# Mutating a minibinder against a DUF3598 family protein

The target is a DUF3598 family protein from Oscillatoriophycideae.

Target sequence: MSQLNQFKVLPKLVGIWRGNWQALDPQGQEKYKFTSLISHKIVDNQWVQTNEHSYSDGRREIIHFFGKVMGNNQLLLSSPDPPYSEFRMLVYELDLNLIIIQVYHQTSGLALTTETINLVSPTTRIRTLQQFHTSDGKIRGFSLVFEHKISNIN

Starting binder sequence: DDDFDEDPKTFDDLFDVFMDIFDFIRDEDEDPAVKIRRIRRMIAVVERFLRNNDDPEDNRRARRLLRYLQRQLRFVEELAEEEDD

All structures and changes in binding described here are computed predictions, not measurements.

## Candidate 1

F18W, I25Y and L79V versus the starting design: predicted binding is much worse. In the binder's first helix, Trp18 extends the old phenylalanine's contact with target Pro83 to Pro82, and Tyr25 hydrogen-bonds to target Arg59, which isoleucine only grazed. In the third helix, Val79 gives up a faint contact with target Asp57. Binder Asp12, Asp16 and Arg64 lose some packing, so the larger rings may fit only by shifting the binder.

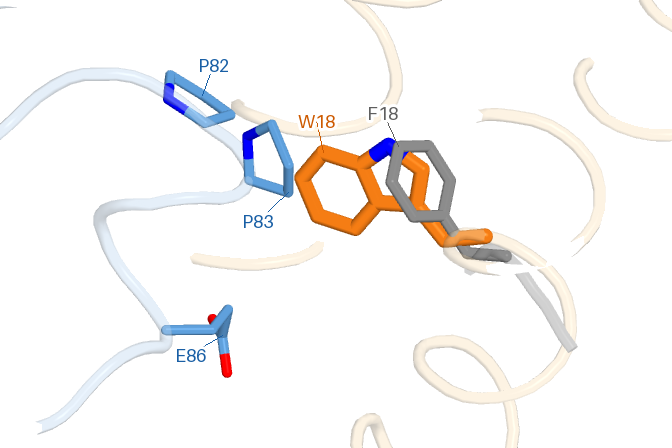
F18W beside target Pro82, Pro83 and Glu86, with the old side chain gray, the new one orange and target residues blue. Throughout, dashed lines are the polar contacts of just the one model drawn; the text goes by what most predictions agree on, which may be fewer bonds.

## Candidate 2

Judged against the starting design, D27N, E28P and Y68W confer improved predicted binding. In the loop after the binder's first helix, Asn27 now rests on target Tyr32. Pro28 trades glutamate's hydrogen bond to target Ser56 for packing against Tyr32, Tyr55 and Asp57. In the third helix, Trp68 keeps tyrosine's contact with target Pro83 but drops its hydrogen bond to Glu61.

Proline stiffens a loop and fits well against aromatic rings, and removing two acids near this partly acidic surface may also help. No mutation can be credited alone, and all three carry forward.

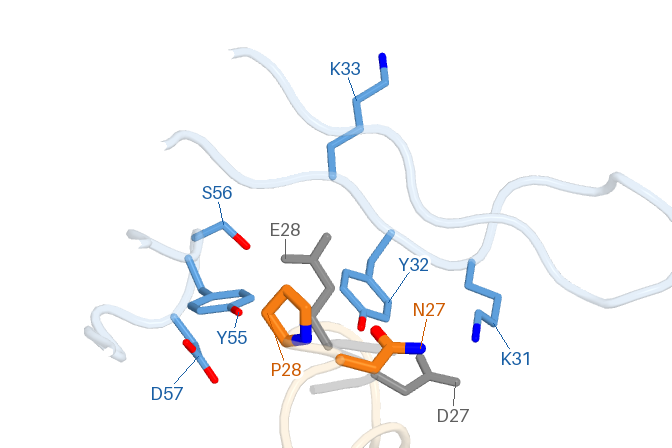
E28P and D27N near target Lys31, Tyr32, Tyr55, Ser56 and Asp57.

## Candidate 3

Given D23G and R64K, binding is expected to be about the same as in the best design so far. Glycine at binder position 23 gives up a salt bridge to target Lys31 and a hydrogen bond to Tyr32, while Lys64 lies against target Pro82 as arginine did. The lost bonds may be worth little because water competes for them. Neither mutation is kept.

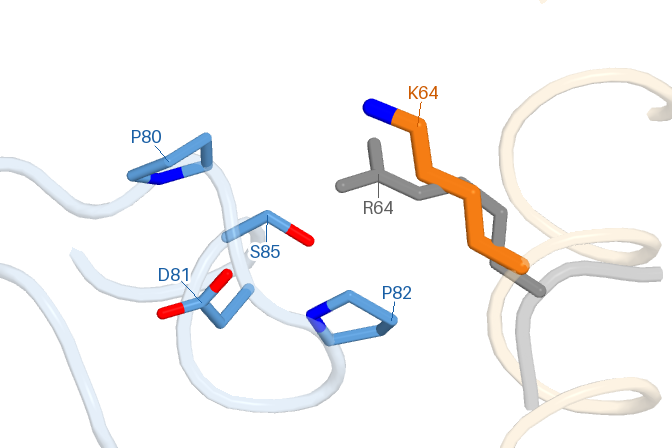
R64K beside target Pro80, Asp81, Pro82 and Ser85.

## Candidate 4

With F11D, F22L and L65A, interaction with the target is predicted to be strongly disfavored. Binder Asp11 loses phenylalanine's packing on target Glu86 and puts a negative charge near that acid. Leu22 still meets target Pro83 but no longer Tyr84, and Ala65 in the third helix falls short of Pro83. All three remove nonpolar bulk around one target helix, a likely reason for the drop.

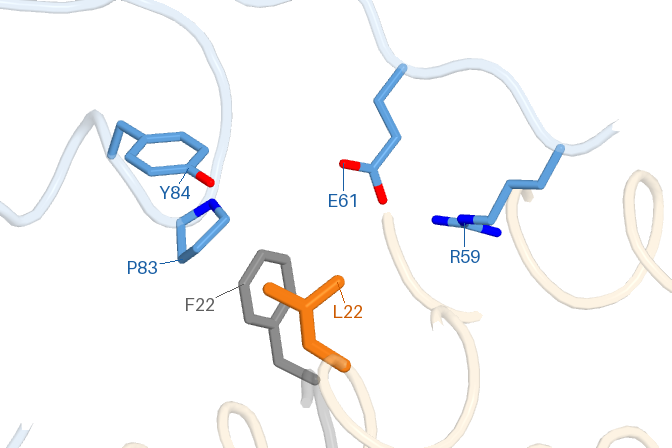
F22L among target Arg59, Glu61, Pro83 and Tyr84.

## Candidate 5

The predicted effect of M19E and F22H, judged against the best design so far, is a large reduction in binding. Binder Glu19, like methionine, only brushes target Phe87 and Arg140, so its charge finds no firm partner. His22 keeps target Pro83 and gains a hydrogen bond to Glu61, but loses Tyr84. Polar groups probably cost too much to bury beside this hydrophobic patch.

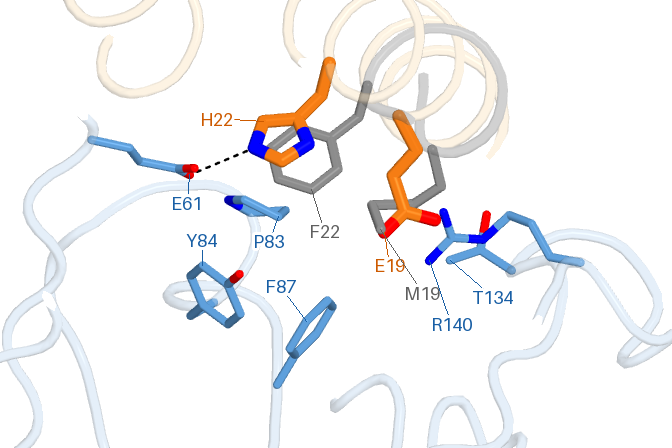
F22H and M19E near target Glu61, Pro83, Tyr84, Phe87 and Arg140.

## Candidate 6

Modelling F22L, N27W and D29V suggests much poorer binding. Binder Leu22 again misses target Tyr84. In the loop, Trp27 adds target Lys31 to its Tyr32 contact, while Val29 loses a faint touch on Lys31. Between them, binder Pro28 comes away from target Tyr55 and Asp57, suggesting that the bulkier neighbors unsettle the loop.

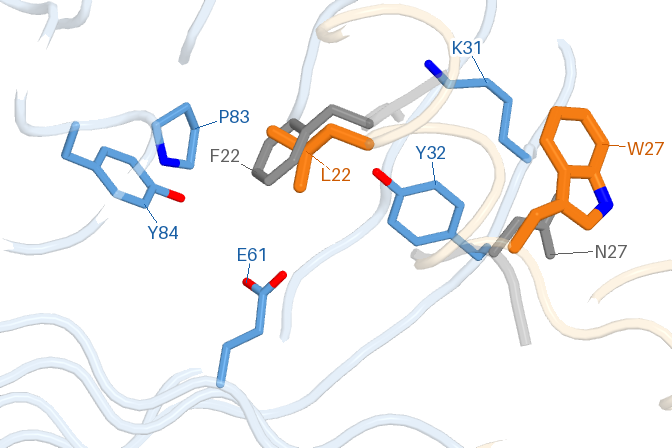
N27W and F22L with target Lys31, Tyr32, Glu61, Pro83 and Tyr84.

## Candidate 7

F15M and D20E versus the best design so far: predicted binding is worse. Binder Phe15 sits among target Pro83, Glu86, Phe87, His105 and Leu112, and methionine retains only Glu86 and His105. Glu20 keeps aspartate's charge but loses its salt bridge to target Arg140. A flexible chain seems a poor substitute for a broad ring in this pocket, though either mutation could contribute.

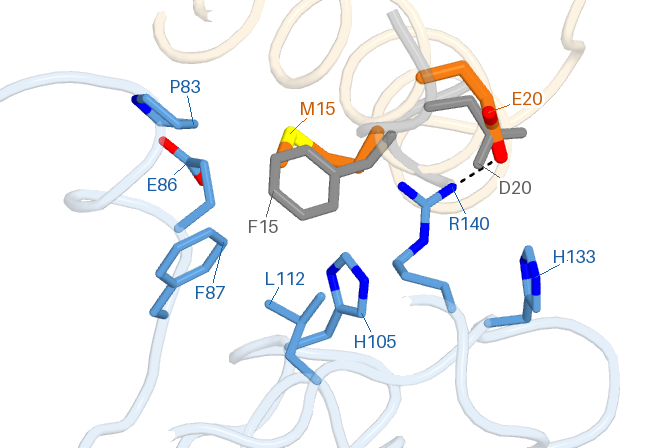
F15M and D20E with target Glu86, Phe87, His105, Leu112 and Arg140.

## Candidate 8

Judged against the best design so far, D12S, D20P and F22I confer diminished predicted binding. Binder Ser12 loses aspartate's hydrogen bond to target Thr107 and most of its contact with His105. Pro20 gives up the bridge to target Arg140, and proline tends to bend a helix. Ile22, like leucine, reaches target Pro83 but not Tyr84.

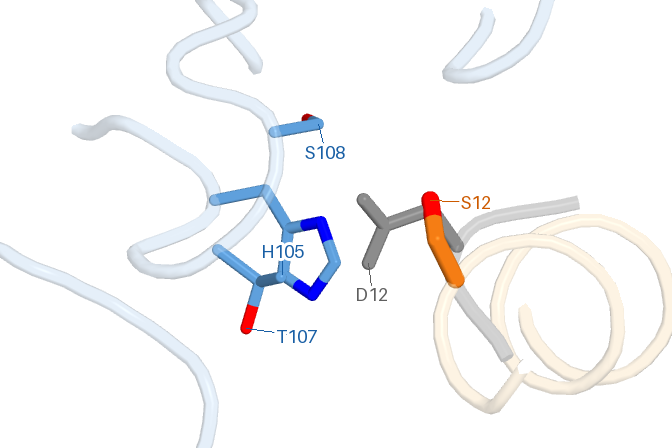
D12S near target His105, Thr107 and Ser108.

## Candidate 9

Given F15R, F22N and P28R, binding is expected to fall sharply. The binder can no longer be placed reliably on the target, so no new contacts can be read. Binder Phe15, Phe22 and Pro28 each packed against an aromatic patch of the target, and making all three polar or charged plausibly removes the main anchors at once.

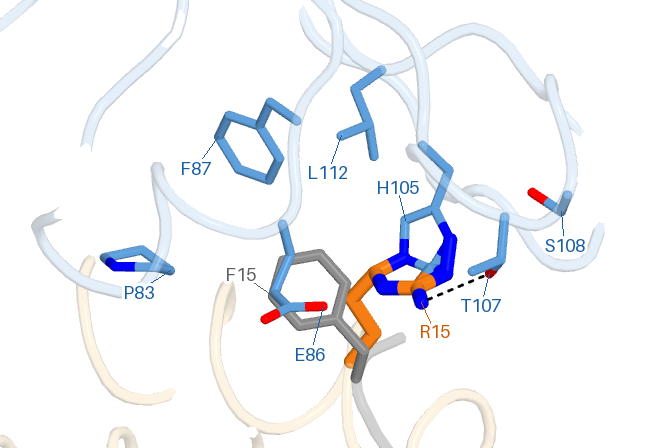
F15R with target Pro83, Glu86, Phe87, His105 and Leu112.

## Candidate 10

With D12T, D23I and R26M, the interaction is predicted to be disfavored. Binder Thr12 leaves target His105 and Thr107 for Ser108. Ile23 swaps polar bonds to target Lys31 and Tyr32 for packing on Arg140. Met26 lies on target Tyr55 and Arg59, but cannot make arginine's hydrogen bond to Tyr55 or salt bridge to Glu61. The new packing apparently does not repay the lost polar bonds.

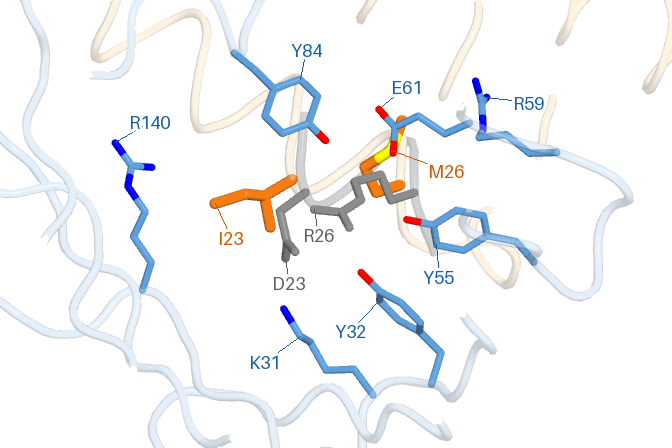
R26M and D23I among target Lys31, Tyr32, Tyr55, Arg59, Glu61 and Arg140.

## Candidate 11

The predicted effect of D16N, N27K and R61H is a reduction in binding. Binder Asn16 keeps a hydrogen bond to target Thr134 but loses Ser135 and the salt bridge to Arg140. In the third helix, His61 replaces arginine's salt bridge to target Glu86 with a hydrogen bond and no longer bonds to Thr107. Lys27 adds packing on target Lys31, while binder Pro28 slips off target Tyr32 and Tyr55. Both the lost charge pairs and the shifted loop may matter.

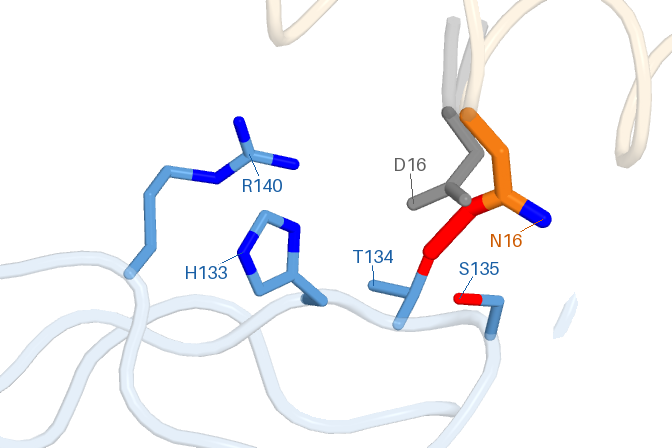
D16N beside target His133, Thr134, Ser135 and Arg140.

## Candidate 12

Modelling D12L, D16S and Q72W suggests poorer binding. Binder Leu12 exchanges target His105 and Thr107 for packing on Ser108 and Leu110. Ser16 retains only a hydrogen bond to target Thr134. In the third helix, Trp72 lies against target Arg59, to which glutamine hydrogen-bonded. These sites appear to prefer well-placed polar groups.

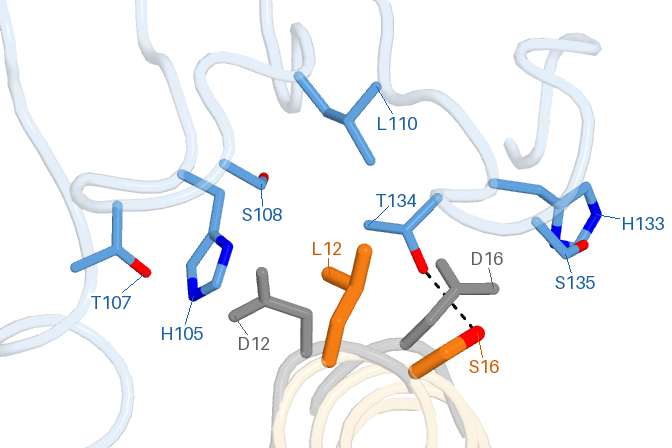
D16S and D12L near target His105, Thr107, Ser108, Leu110, Thr134 and Ser135.

## Candidate 13

F18M and F22S versus the best design so far: predicted binding is worse. Binder Met18 preserves the contact with target Pro83, but Ser22 hardly reaches it and loses Tyr84. Binder Phe15 also leaves Pro83, so poorer coverage of that proline and the neighboring tyrosine is a likely cause.

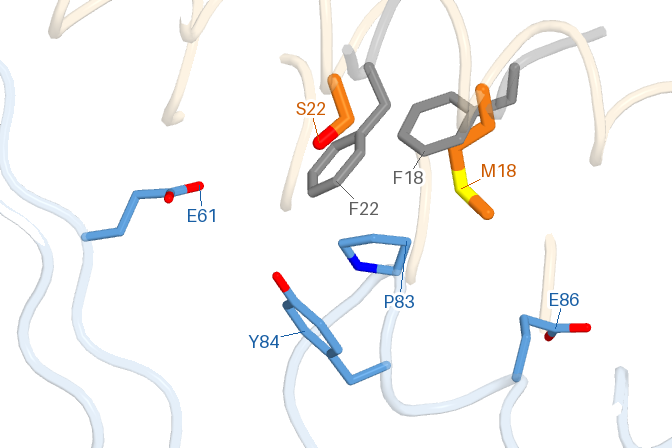
F22S and F18M with target Glu61, Pro83, Tyr84 and Glu86.

## Candidate 14

Judged against the best design so far, D20Y and R26Q confer improved predicted binding. Binder Tyr20 gives up the salt bridge to target Arg140, which binder Asp23 takes over, and instead packs on and hydrogen-bonds to target His133. Gln26 hydrogen-bonds to target Tyr55, Arg59 and Glu61.

The old arginine paired with target Glu61 but sat close to the like charge of Arg59. A neutral amide can both donate and accept hydrogen bonds, which methionine could not do here, and so probably suits this mixed site. The two mutations share the credit and carry forward.

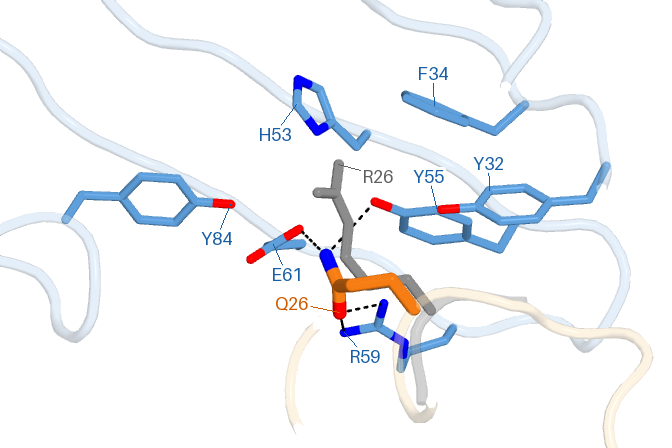
R26Q among target Tyr32, Tyr55, Arg59, Glu61 and Tyr84.

## Candidate 15

Given Y20V and Q72D, binding is expected to be essentially unaltered. Binder Val20 loses target His133, while Asp72 turns a hydrogen bond with target Arg59 into a salt bridge. Binder Gln26 loses its own bond to that arginine. Either the changes offset each other or Tyr20 contributes little, and neither mutation is kept.

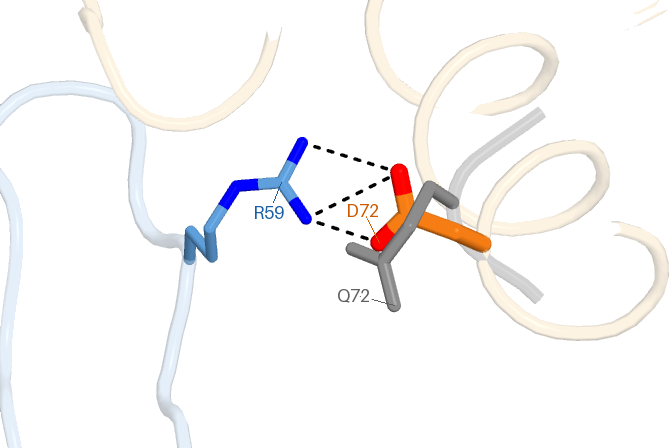
Q72D beside target Arg59.

## Candidate 16

With D12E, F22A and L79Y, the interaction is predicted to be strongly disfavored. Binder Glu12 keeps the hydrogen bond to target Thr107 but loses His105, and Tyr79 firms up a faint contact with target Asp57. Ala22 reaches neither target Pro83 nor Tyr84. The missing ring is the likeliest cause, in line with every earlier replacement of binder Phe22.

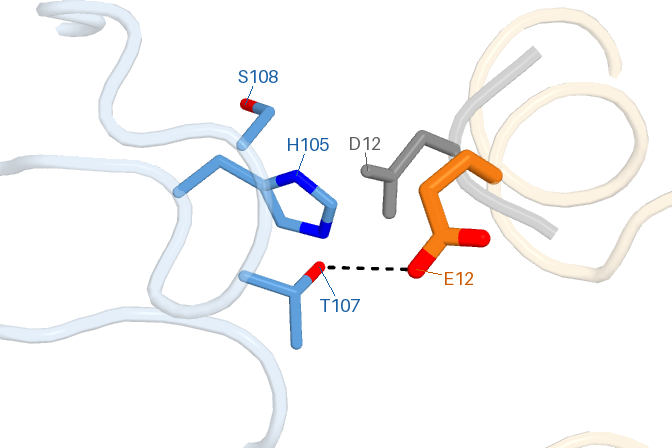
D12E near target His105, Thr107 and Ser108.

## Candidate 17

The predicted effect of K35L, L65M and F75M is a large reduction in binding. Leu35, in the binder's second helix, loses lysine's salt bridge to target Asp57. Met65 leaves target Pro83 and only skims Pro82. Binder Phe75 covered target Asp57, Gly58 and Arg59, whereas methionine meets just Arg59. A flat ring probably suits the backbone exposed at that glycine.

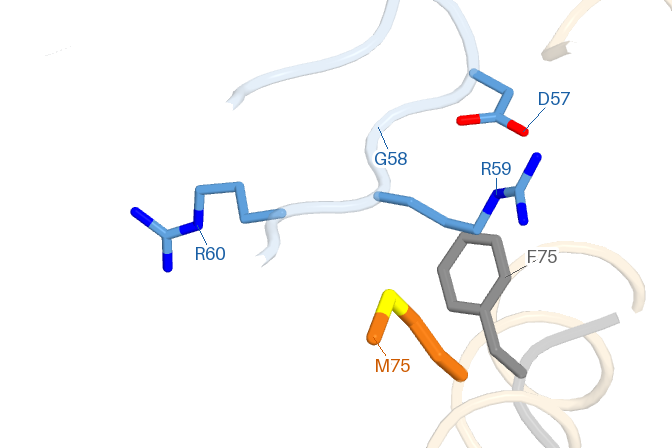
F75M beside target Asp57, Gly58, Arg59 and Arg60.

## Candidate 18

Modelling D29N and P56K suggests about the same binding. Asn29, in the binder's loop, turns a glancing contact into a hydrogen bond with the backbone of target Lys31. Binder position 56 makes no lasting contact as either proline or lysine. The added peripheral bond seems to be worth little, and the best design so far stands.

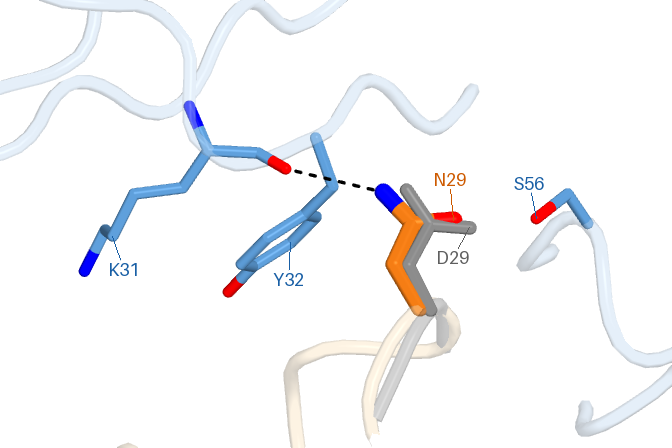
D29N near target Lys31, Tyr32 and Ser56.

## Candidate 19

F18V, P28S and K35R versus the best design so far: predicted binding is worse. Binder Val18 no longer reaches target Pro83, and Ser28 keeps target Asp57 but loses Tyr32 and Tyr55. Arg35 preserves the salt bridge to target Asp57 while bringing its charge close to Arg59. Lost packing at two patches, perhaps with added repulsion, could explain the result.

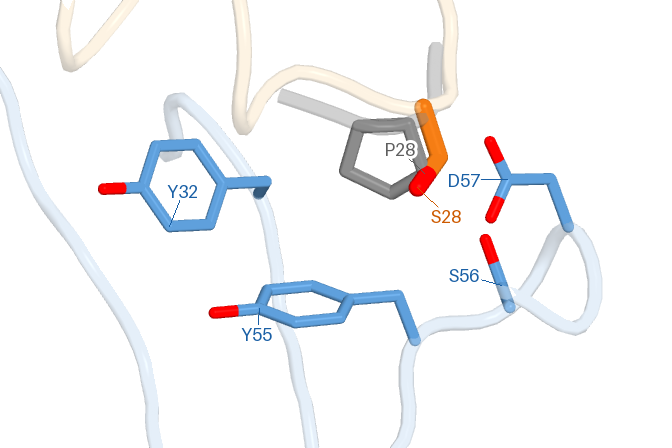
P28S with target Tyr32, Tyr55, Ser56 and Asp57.

## What the target wants

The best design overall is candidate 14, carrying D20Y, R26Q, D27N, E28P and Y68W. It is predicted to bind much better than the starting design, with a confidently modelled interface.

Final binder sequence: DDDFDEDPKTFDDLFDVFMYIFDFIQNPDEDPAVKIRRIRRMIAVVERFLRNNDDPEDNRRARRLLRWLQRQLRFVEELAEEEDD

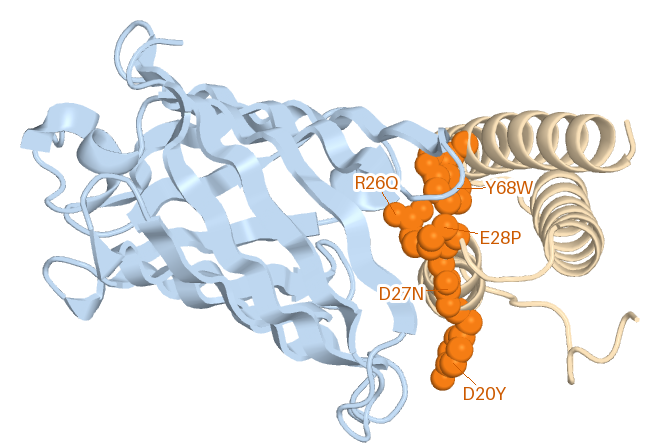
The final complex, with the target pale blue, the binder pale orange and side chains that differ from the start as orange spheres.

The predictions favor a hydrophobic cover over target Pro83, supplied by binder Phe18, Phe22, Leu65 and Trp68. Binder Phe22 also reaches target Tyr84, a contact that no replacement is seen to keep. Nearby, binder Phe15 fills the pocket at target Phe87 and His105, and Phe11 rests on target Glu86. Further along, they favor binder Pro28 against target Tyr32 and Tyr55, and the flat ring of binder Phe75 over target Gly58.

Around this core, they favor matched polar groups: binder Gln26 between target Arg59 and Glu61, Asp12 at target Thr107, Asp16 at target Thr134, Arg61 at target Glu86 and Lys35 at target Asp57. Binder positions 23 and 64 look more tolerant, as do 20, 29 and 72 for some substitutions.

Because the mutations come in groups, these individual roles remain inferences. Overall, the predictions argue against shrinking the aromatic anchors or making them polar, replacing hydrogen-bonding groups with hydrophobic ones at binder positions 12 and 26, and placing positive charge beside target Arg59.